The site on this target, the anaerobic ribonucleoside-triphosphate reductase-activating protein from Bacteroidales, mixes nonpolar patches with charged and amide side chains. An 85-residue minibinder must cover the former without stranding the latter away from water or a partner. All structures and binding changes here are model predictions, not observations.

Target: MSNILYVAKIVSSTSVDGVGLRNSLYVSGCNFHCPGCHNKEWWPLESGQEMTIEEVYAALNVDDFNISILGGEPLVQYPAILELCRSIKERTDKTIWIWTGYEMAQVKSLFNDLIKYVDVIVDGVFKENLRDATLPFRGSKNQRIYEIVHNPEIRITDISDRFD

Starting binder: MYLMIRDKELGIFAILYQNESDKNEVILMLFYKGDEIAAIPVKDEEDFNKVLEEFKKFAEKNGVDIEDIEEVIKPLKEEFKKMIQ

Modelled complex:
Amino acid sequence: MSNILYVAKIVSSTSVDGVGLRNSLYVSGCNFHCPGCHNKEWWPLESGQEMTIEEVYAALNVDDFNISILGGEPLVQYPAILELCRSIKERTDKTIWIWTGYEMAQVKSLFNDLIKYVDVIVDGVFKENLRDATLPFRGSKNQRIYEIVHNPEIRITDISDRFD
Amino acid sequence: MYLMIRDKELGIFAILYQNESDKNEVILMLFYKGDEIAAIPVKDEEDFNKVLEEFKKFAEKNGVDIEDIEEVIKPLKEEFKKMIQ
């Protein structure tokens, strides 16, 4: 199958999905099924619209704003997400933030190529018993924000405390 | 290289992908009705077949006909062989 992504919605100019105004891709499909999840309607992959990677790129690249990827679980659709991220990085100077229920150790072992193409990873499942509505860009205290610097070498730093 | 397979009727979604940075790293992901059954690196055909046999047993236990399971996973086996050659 050529380059299809299942998409719940795309939102332009949002202030809540990372630093500054960003254009957000919300994917459908989620394998974690967290208690208290706000997006249960997106758990089925079929709840999303099928879009080509080029269609998604065009919908995200409508202005100078940077890109956020979240929704259900983006890494359920990892090859398509990777291709989208690569396309954004090859064709623009935009930064990419991605939210995943996987933890950074799992990202490094299962999804290592993603690290080459994204600037920030917010990791960890939503945990209702650790909910904290005061946390910027996160729903629960277990989640961490990792900055990825690519030059001269890849360096990953936990920057969660910068947003207090 | 990668392959993504979806069988909507059976509720099976499968991903096989080969790491760009290390061609010997192949990741197999298997989902049944949205639940993650496996997300694991597979290093050779023996590991790959072991994971698939476990998945087939799981799906059969949940009422999926083994012949239907075999048809879904056949392209995964073919693609994996290409990846490790």
């Amino acid at each position: 199958m050529s380059n299809i992504l299942y998409v719940a919605k795309i939102v332009s100019s949002t202030s809540v999905d990372g630093v500054g105004l960003r254009n957000s891709l919300y994917v459908s499909g989620c394998n974690f099924h967290c208690p208290g999840c706000h997006n249960k309607e997106w758990w089925p992959l079929e709840s999303g619209q099928e879009m080509t990677i080029e269609e998604v790129y065009a919908a995200l690249n409508v202005d100078d704003f940077n890109i956020s990827i979240l929704g259900g679980e983006p890494l359920v659709q990892y090859p398509a997400i990777l291709e989208l991220c690569r396309s954004i990085k090859e064709r623009t100077d935009k930064t990419i933030w991605i939210w995943t229920g996987y933890e950074m150790a799992q990202v490094k072992s299962l999804f290592n190529d993603l690290i080459k193409y994204v600037d920030v990873i917010v990791d960890g499942v939503f945990k209702e018993n650790l909910r904290d509505a005061t946390l910027p860009f996160r729903g629960s205290k277990n989640q961490r924000i990792y900055e990825i610097v690519h030059n001269p070498e890849i360096r990953i730093t936990d920057i969660s405390d910068r947003f207090d | 290289m990668y392959l993504m397979i979806r069988d909507k009727e059976l509720g099976i979604f499968a991903i096989l992908y080969q790491n760009e940075s290390d061609k010997n790293e192949v990741i197999l992901m298997l989902f049944y009705k949205g639940d993650e059954i496996a997300a694991i690196p597979v290093k050779d055909e023996e590991d790959f077949n072991k994971v698939l046999e476990e998945f087939k047993k799981f799906a059969e236990k949940n009422g999926v006909d083994i012949e239907d399971i075999e048809e879904v996973i056949k392209p995964l086996k073919e693609e994996f062989k290409k990846m490790i050659q």

Substitutions are always in the binder and are made in the running best, initially the starting design.

## Variant 1

Y2L, Y17T and D35Q alter three strands. Y2 hydrogen-bonds to target N3 and rests on P79, Y17 lies against target Y78 and P79, and D35 hydrogen-bonds to target H33.

Per the model, the trio probably impairs recognition severely and is dropped. No reliable pose emerges, leaving the cause unclear.

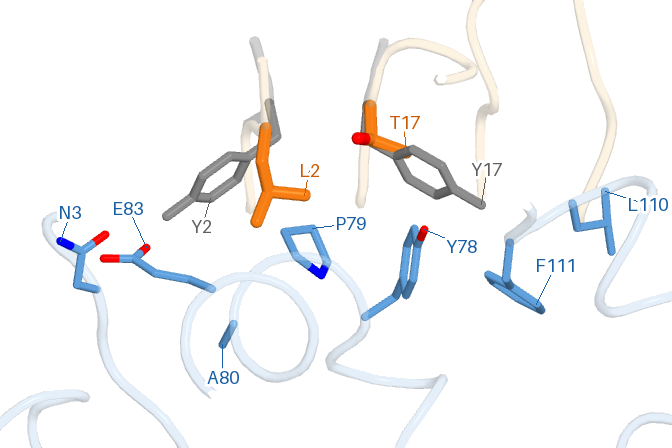
Y17T and Y2L overlaid on the earlier pose near target N3, Y78 and P79, with old side chains gray, new ones orange and target residues blue. Here and below, any dashes link polar atoms that lie close in one sampled model; the text goes by what most predictions agree on, which may be fewer bonds.

## Variant 2

F13Y and I27L change strand residues that touch target L45 and V76, and target L110, respectively.

Once both are made, the binder is predicted to grip far more tightly, and becomes the running best. Y13 keeps its packing and hydrogen-bonds to the target's V76 backbone, while L27 additionally reaches target Y78 and F111. Leucine's later branch point may suit this patch, though either substitution could be responsible.

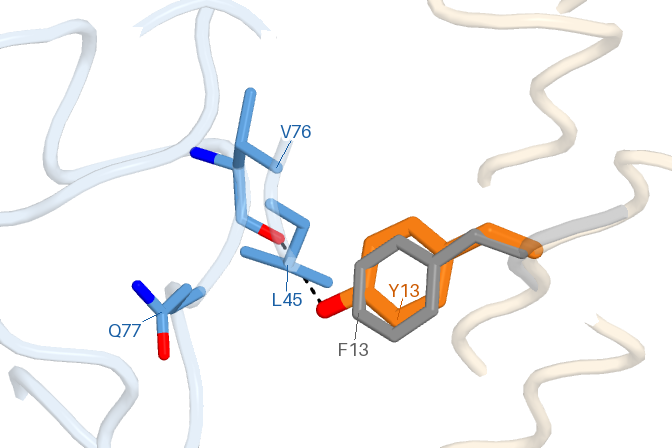
F13Y beside target L45, V76 and Q77.

## Variant 3

N19T, E20R and E25P fall in a loop. N19 hydrogen-bonds to target N112, E20 forms salt bridges with target R86 and K116, and E25 grazes target S109.

In this variant, predicted recognition is much poorer, so it is discarded. T19 and P25 make no lasting contact, and R20 only brushes target D113 and K116. Reversing the charge beside two basic residues is a plausible cause.

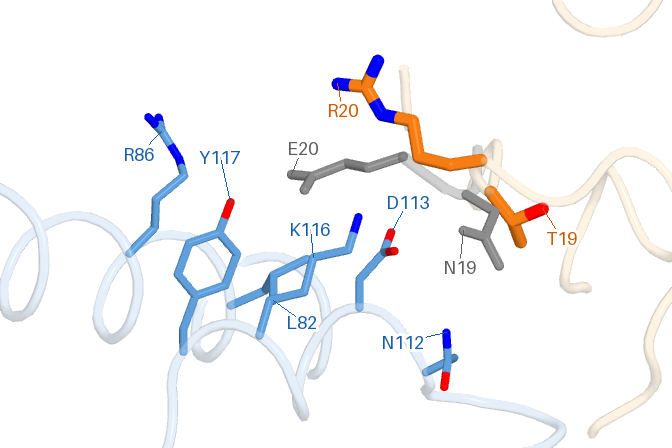
E20R and N19T near target R86, N112, D113 and K116.

## Variant 4

E20R now accompanies A39E. Besides its salt bridges, E20 hydrogen-bonds to target Y117; A39, on strand 4, skims target L110.

The pair, placed in the running best, shifts computed binding very unfavorably and is dropped. The model finds no trustworthy pose. Suspicion again falls on R20, although a carboxylate beside leucine could also be costly.

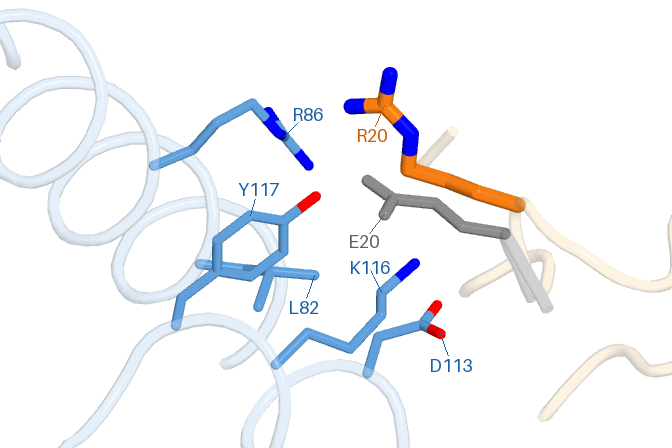
E20R overlaid on the earlier pose near target R86, K116 and Y117.

## Variant 5

R6P, I15W and L27V come together. R6 engages target Y6 and E46, I15 touches target P79, and L27 spans target Y78, L110 and F111.

If these were made, predicted binding would be essentially untouched, so they are not kept. P6 barely reaches the target and V27 retains only target L110, but W15 covers target Y78, P79 and F111, perhaps compensating.

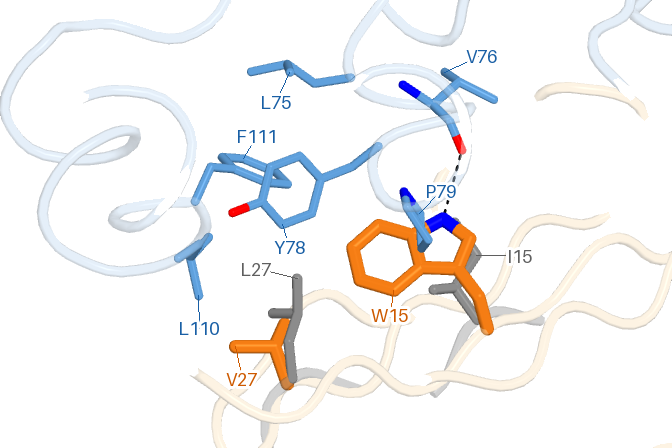
I15W and L27V among target Y78, P79, L110 and F111.

## Variant 6

E36Q and P41K sit on strand 4, where E36 hydrogen-bonds to target N31 and Y102, and P41 touches target L110.

Per the model, they probably enhance recognition, and both join the running best. Q36 keeps both bonds without a charge. K41 still touches target L110 and adds hydrogen bonds to target N112 and the S109 backbone. Either cheaper burial or the added bonds could explain the gain.

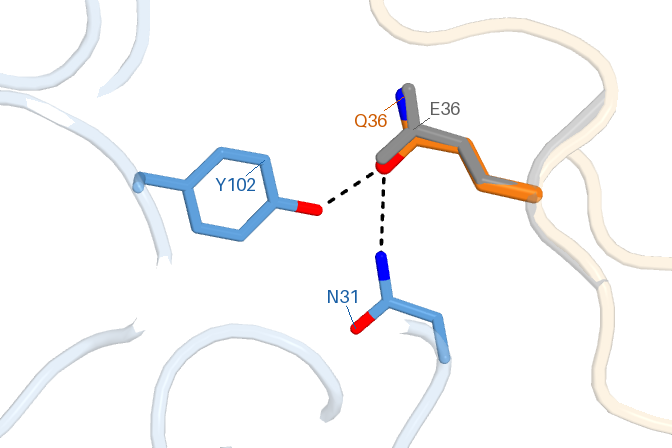
E36Q with target N31 and Y102.

## Variant 7

M4Q, R6F and Y13F replace residues contacting target Q77 and P79, target Y6, and target L45 and V76, respectively.

Once they are made, the modelled grip is about as tight as before, and the running best stands. Q4 makes only glancing contacts and F13 lacks the backbone hydrogen bond. F6 spreads over target Y6, L45 and E46, possibly offsetting those losses.

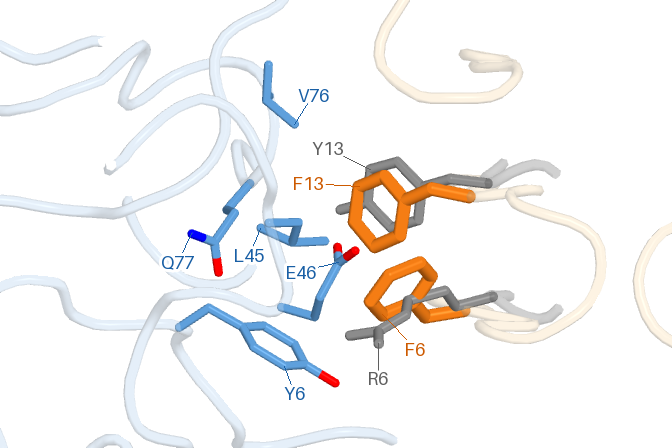
R6F and Y13F near target Y6, L45, E46 and V76.

## Variant 8

Y2H and D35E exchange hydrogen-bond partners of target N3 and H33, respectively.

Here predicted recognition roughly equals that of the running best, which stays. Both bonds survive and H2 still rests on target P79, suggesting that similar chemistry suffices.

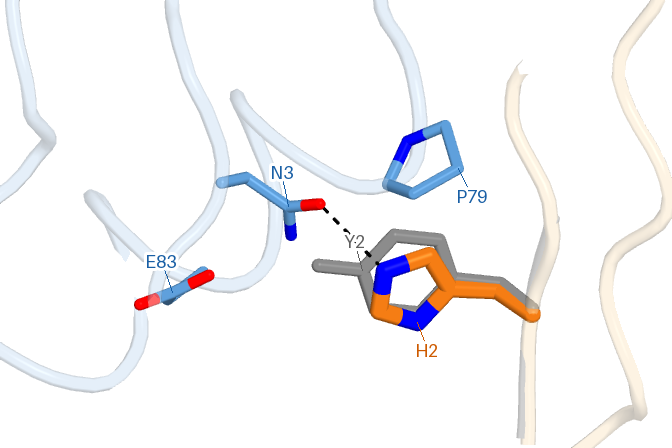
Y2H near target N3, P79 and E83.

## Variant 9

K8M changes a loop residue grazing target E46, and L27F the leucine against target Y78, L110 and F111.

Placed in the running best, they shift computed binding sharply for the worse and are discarded. M8 packs against target E46, F27 keeps only target L110, and binder Y17 loses target P79, L82 and D113. The rigid ring may crowd its neighbor.

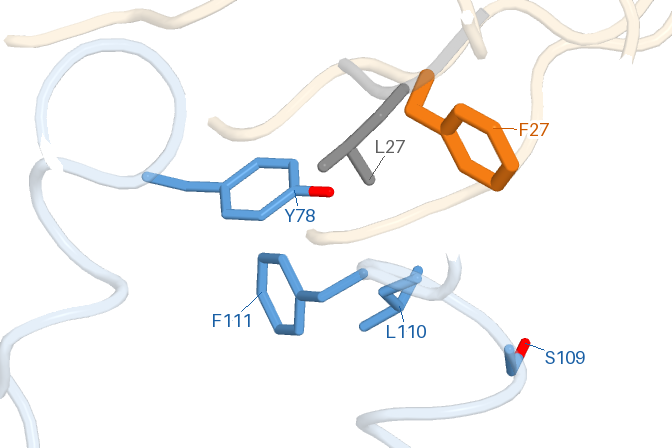
L27F among target Y78, L110 and F111.

## Variant 10

R6Q, N19D and Q36Y replace hydrogen-bond partners of target Y6, target N112, and target N31 and Y102, respectively.

If these were made, predicted binding would be badly compromised, so none is kept. Q6 preserves its bond, but Y36 merely leans on target N31, and D19 brings negative charge near target D113. Lost bonds and repulsion probably combine.

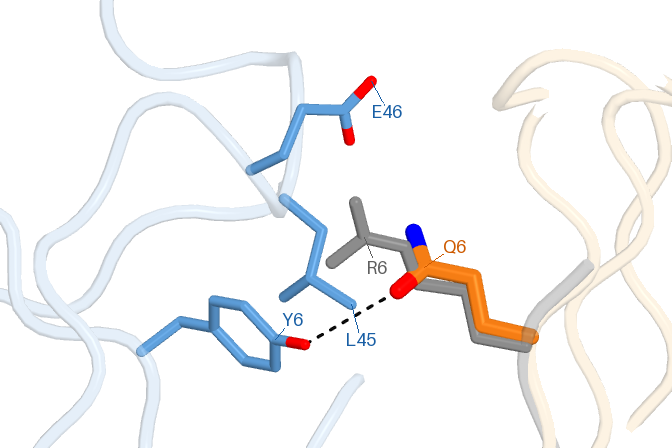
R6Q near target Y6, L45 and E46.

## Variant 11

Y13H and L27A alter the residues covering target L45 and V76, and target Y78, L110 and F111.

Per the model, they probably impair recognition greatly and are dropped. H13 keeps the backbone hydrogen bond but packs only against target L45, while A27 hardly reaches target L110. Thinner nonpolar coverage is the likely cost.

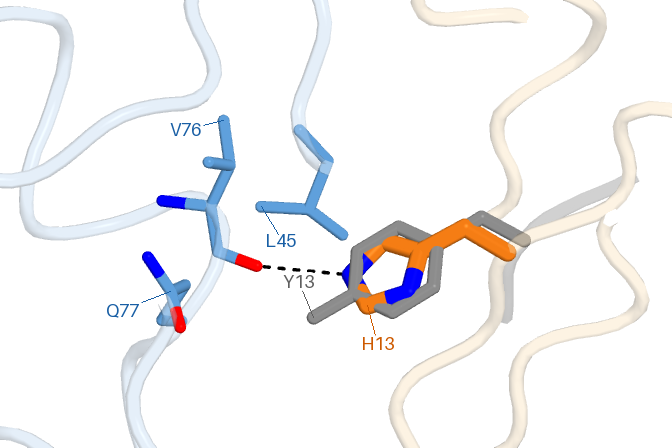
Y13H beside target L45, V76 and Q77.

## Variant 12

M4Q and R6F return with I15T. M4 touches target Q77 and P79, R6 target Y6, and I15 target P79.

Once these are made, the binder is expected to grip more tightly, giving a new running best. Q4 hydrogen-bonds to target S2 and the I4 backbone, F6 covers target Y6, L45 and E46, and T15 stays on target P79. Binder K8 pairs with target E50, while Y13 loses its backbone bond. Compared with variant 7, T15 or the retained Y13 may help Q4 settle.

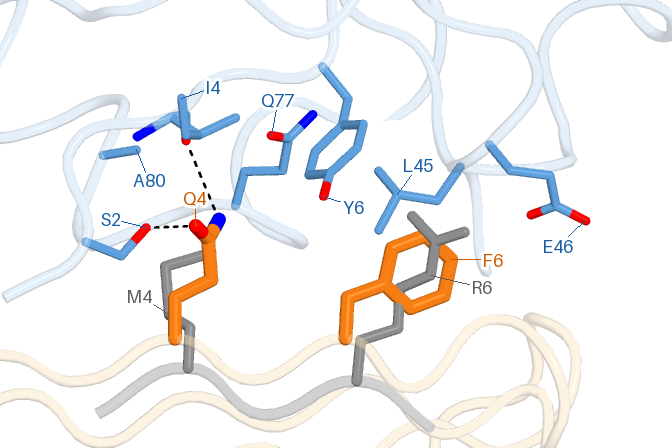
R6F and M4Q near target S2, I4, Y6, L45 and E46.

## Variant 13

Y13E, N19T and E79D replace the ring on target L45 and V76, the partner of target N112, and a helix residue without lasting target contact.

Predicted recognition is poorer in this variant, which is discarded. E13 touches only target L45, T19 loses the hydrogen bond, and D79 stays uninvolved. A carboxylate probably suits the nonpolar patch badly.

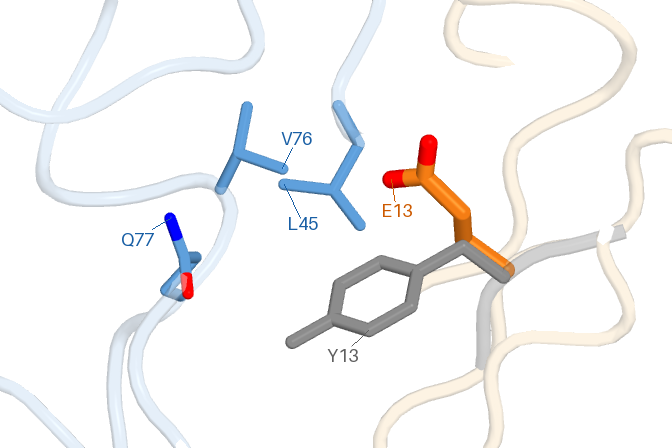
Y13E beside target L45, V76 and Q77.

## Variant 14

S21D changes a loop residue hydrogen-bonded to target D113, and A39L one skimming target L110.

Together they leave computed binding about where it was and are not kept. L39 contacts target Y102, L110 and F111. D21 pairs with target K116 but lies near D113, so repulsion may cancel the gains.

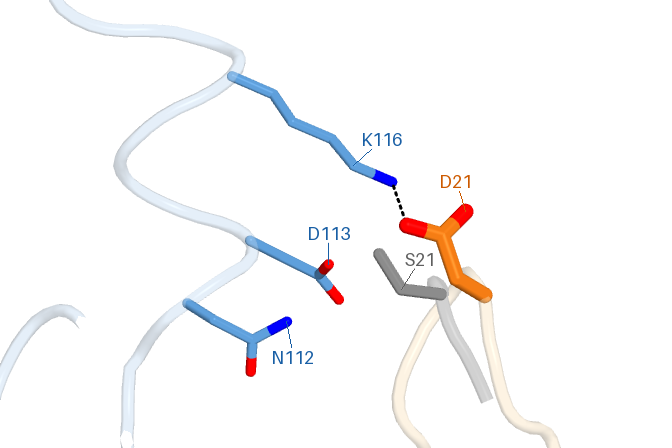
S21D near target N112, D113 and K116.

## Variant 15

Y13I and Y17T remove two rings. Y13 covers target L45 and V76, and Y17 meets target Y78, P79, L82 and D113.

If both were made, predicted binding would be roughly unchanged, so the running best stays. I13 preserves the packing, whereas T17 retains only target Y78. The contacts do not explain this tolerance.

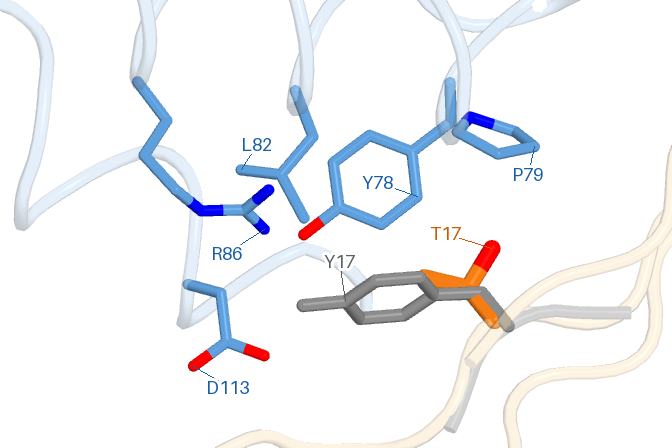
Y17T near target Y78, P79, L82 and D113.

## What the target wants

The best design, from variant 12, carries M4Q, R6F, F13Y, I15T, I27L, E36Q and P41K. It has a confidently modelled interface and is predicted to bind far better than the start.

Final binder: MYLQIFDKELGIYATLYQNESDKNEVLLMLFYKGDQIAAIKVKDEEDFNKVLEEFKKFAEKNGVDIEDIEEVIKPLKEEFKKMIQ

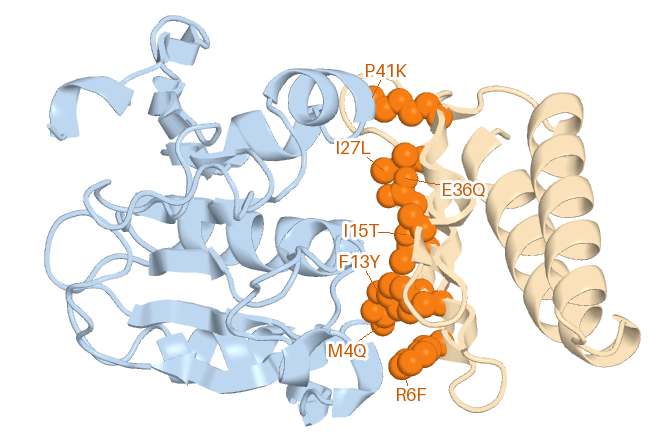
The final complex, with the target pale blue, the binder pale orange and changed side chains as orange spheres.

With the caveat that no substitution is tested alone, the predictions favor nonpolar strand residues: a sizeable side chain at binder position 13 over target L45 and V76, its hydroxyl apparently optional; leucine at 27 against target Y78, L110 and F111; and possibly phenylalanine at 6 against target Y6.

Around these, they favor binder E20 facing target R86 and K116, and hydrogen-bonding side chains: binder N19 and K41 for target N112, Q36 for target N31 and Y102, and Q4 for target S2. They disfavor combinations placing arginine at 20, an acid at 13 or 19, histidine at 13, tyrosine at 36, or alanine or phenylalanine at 27.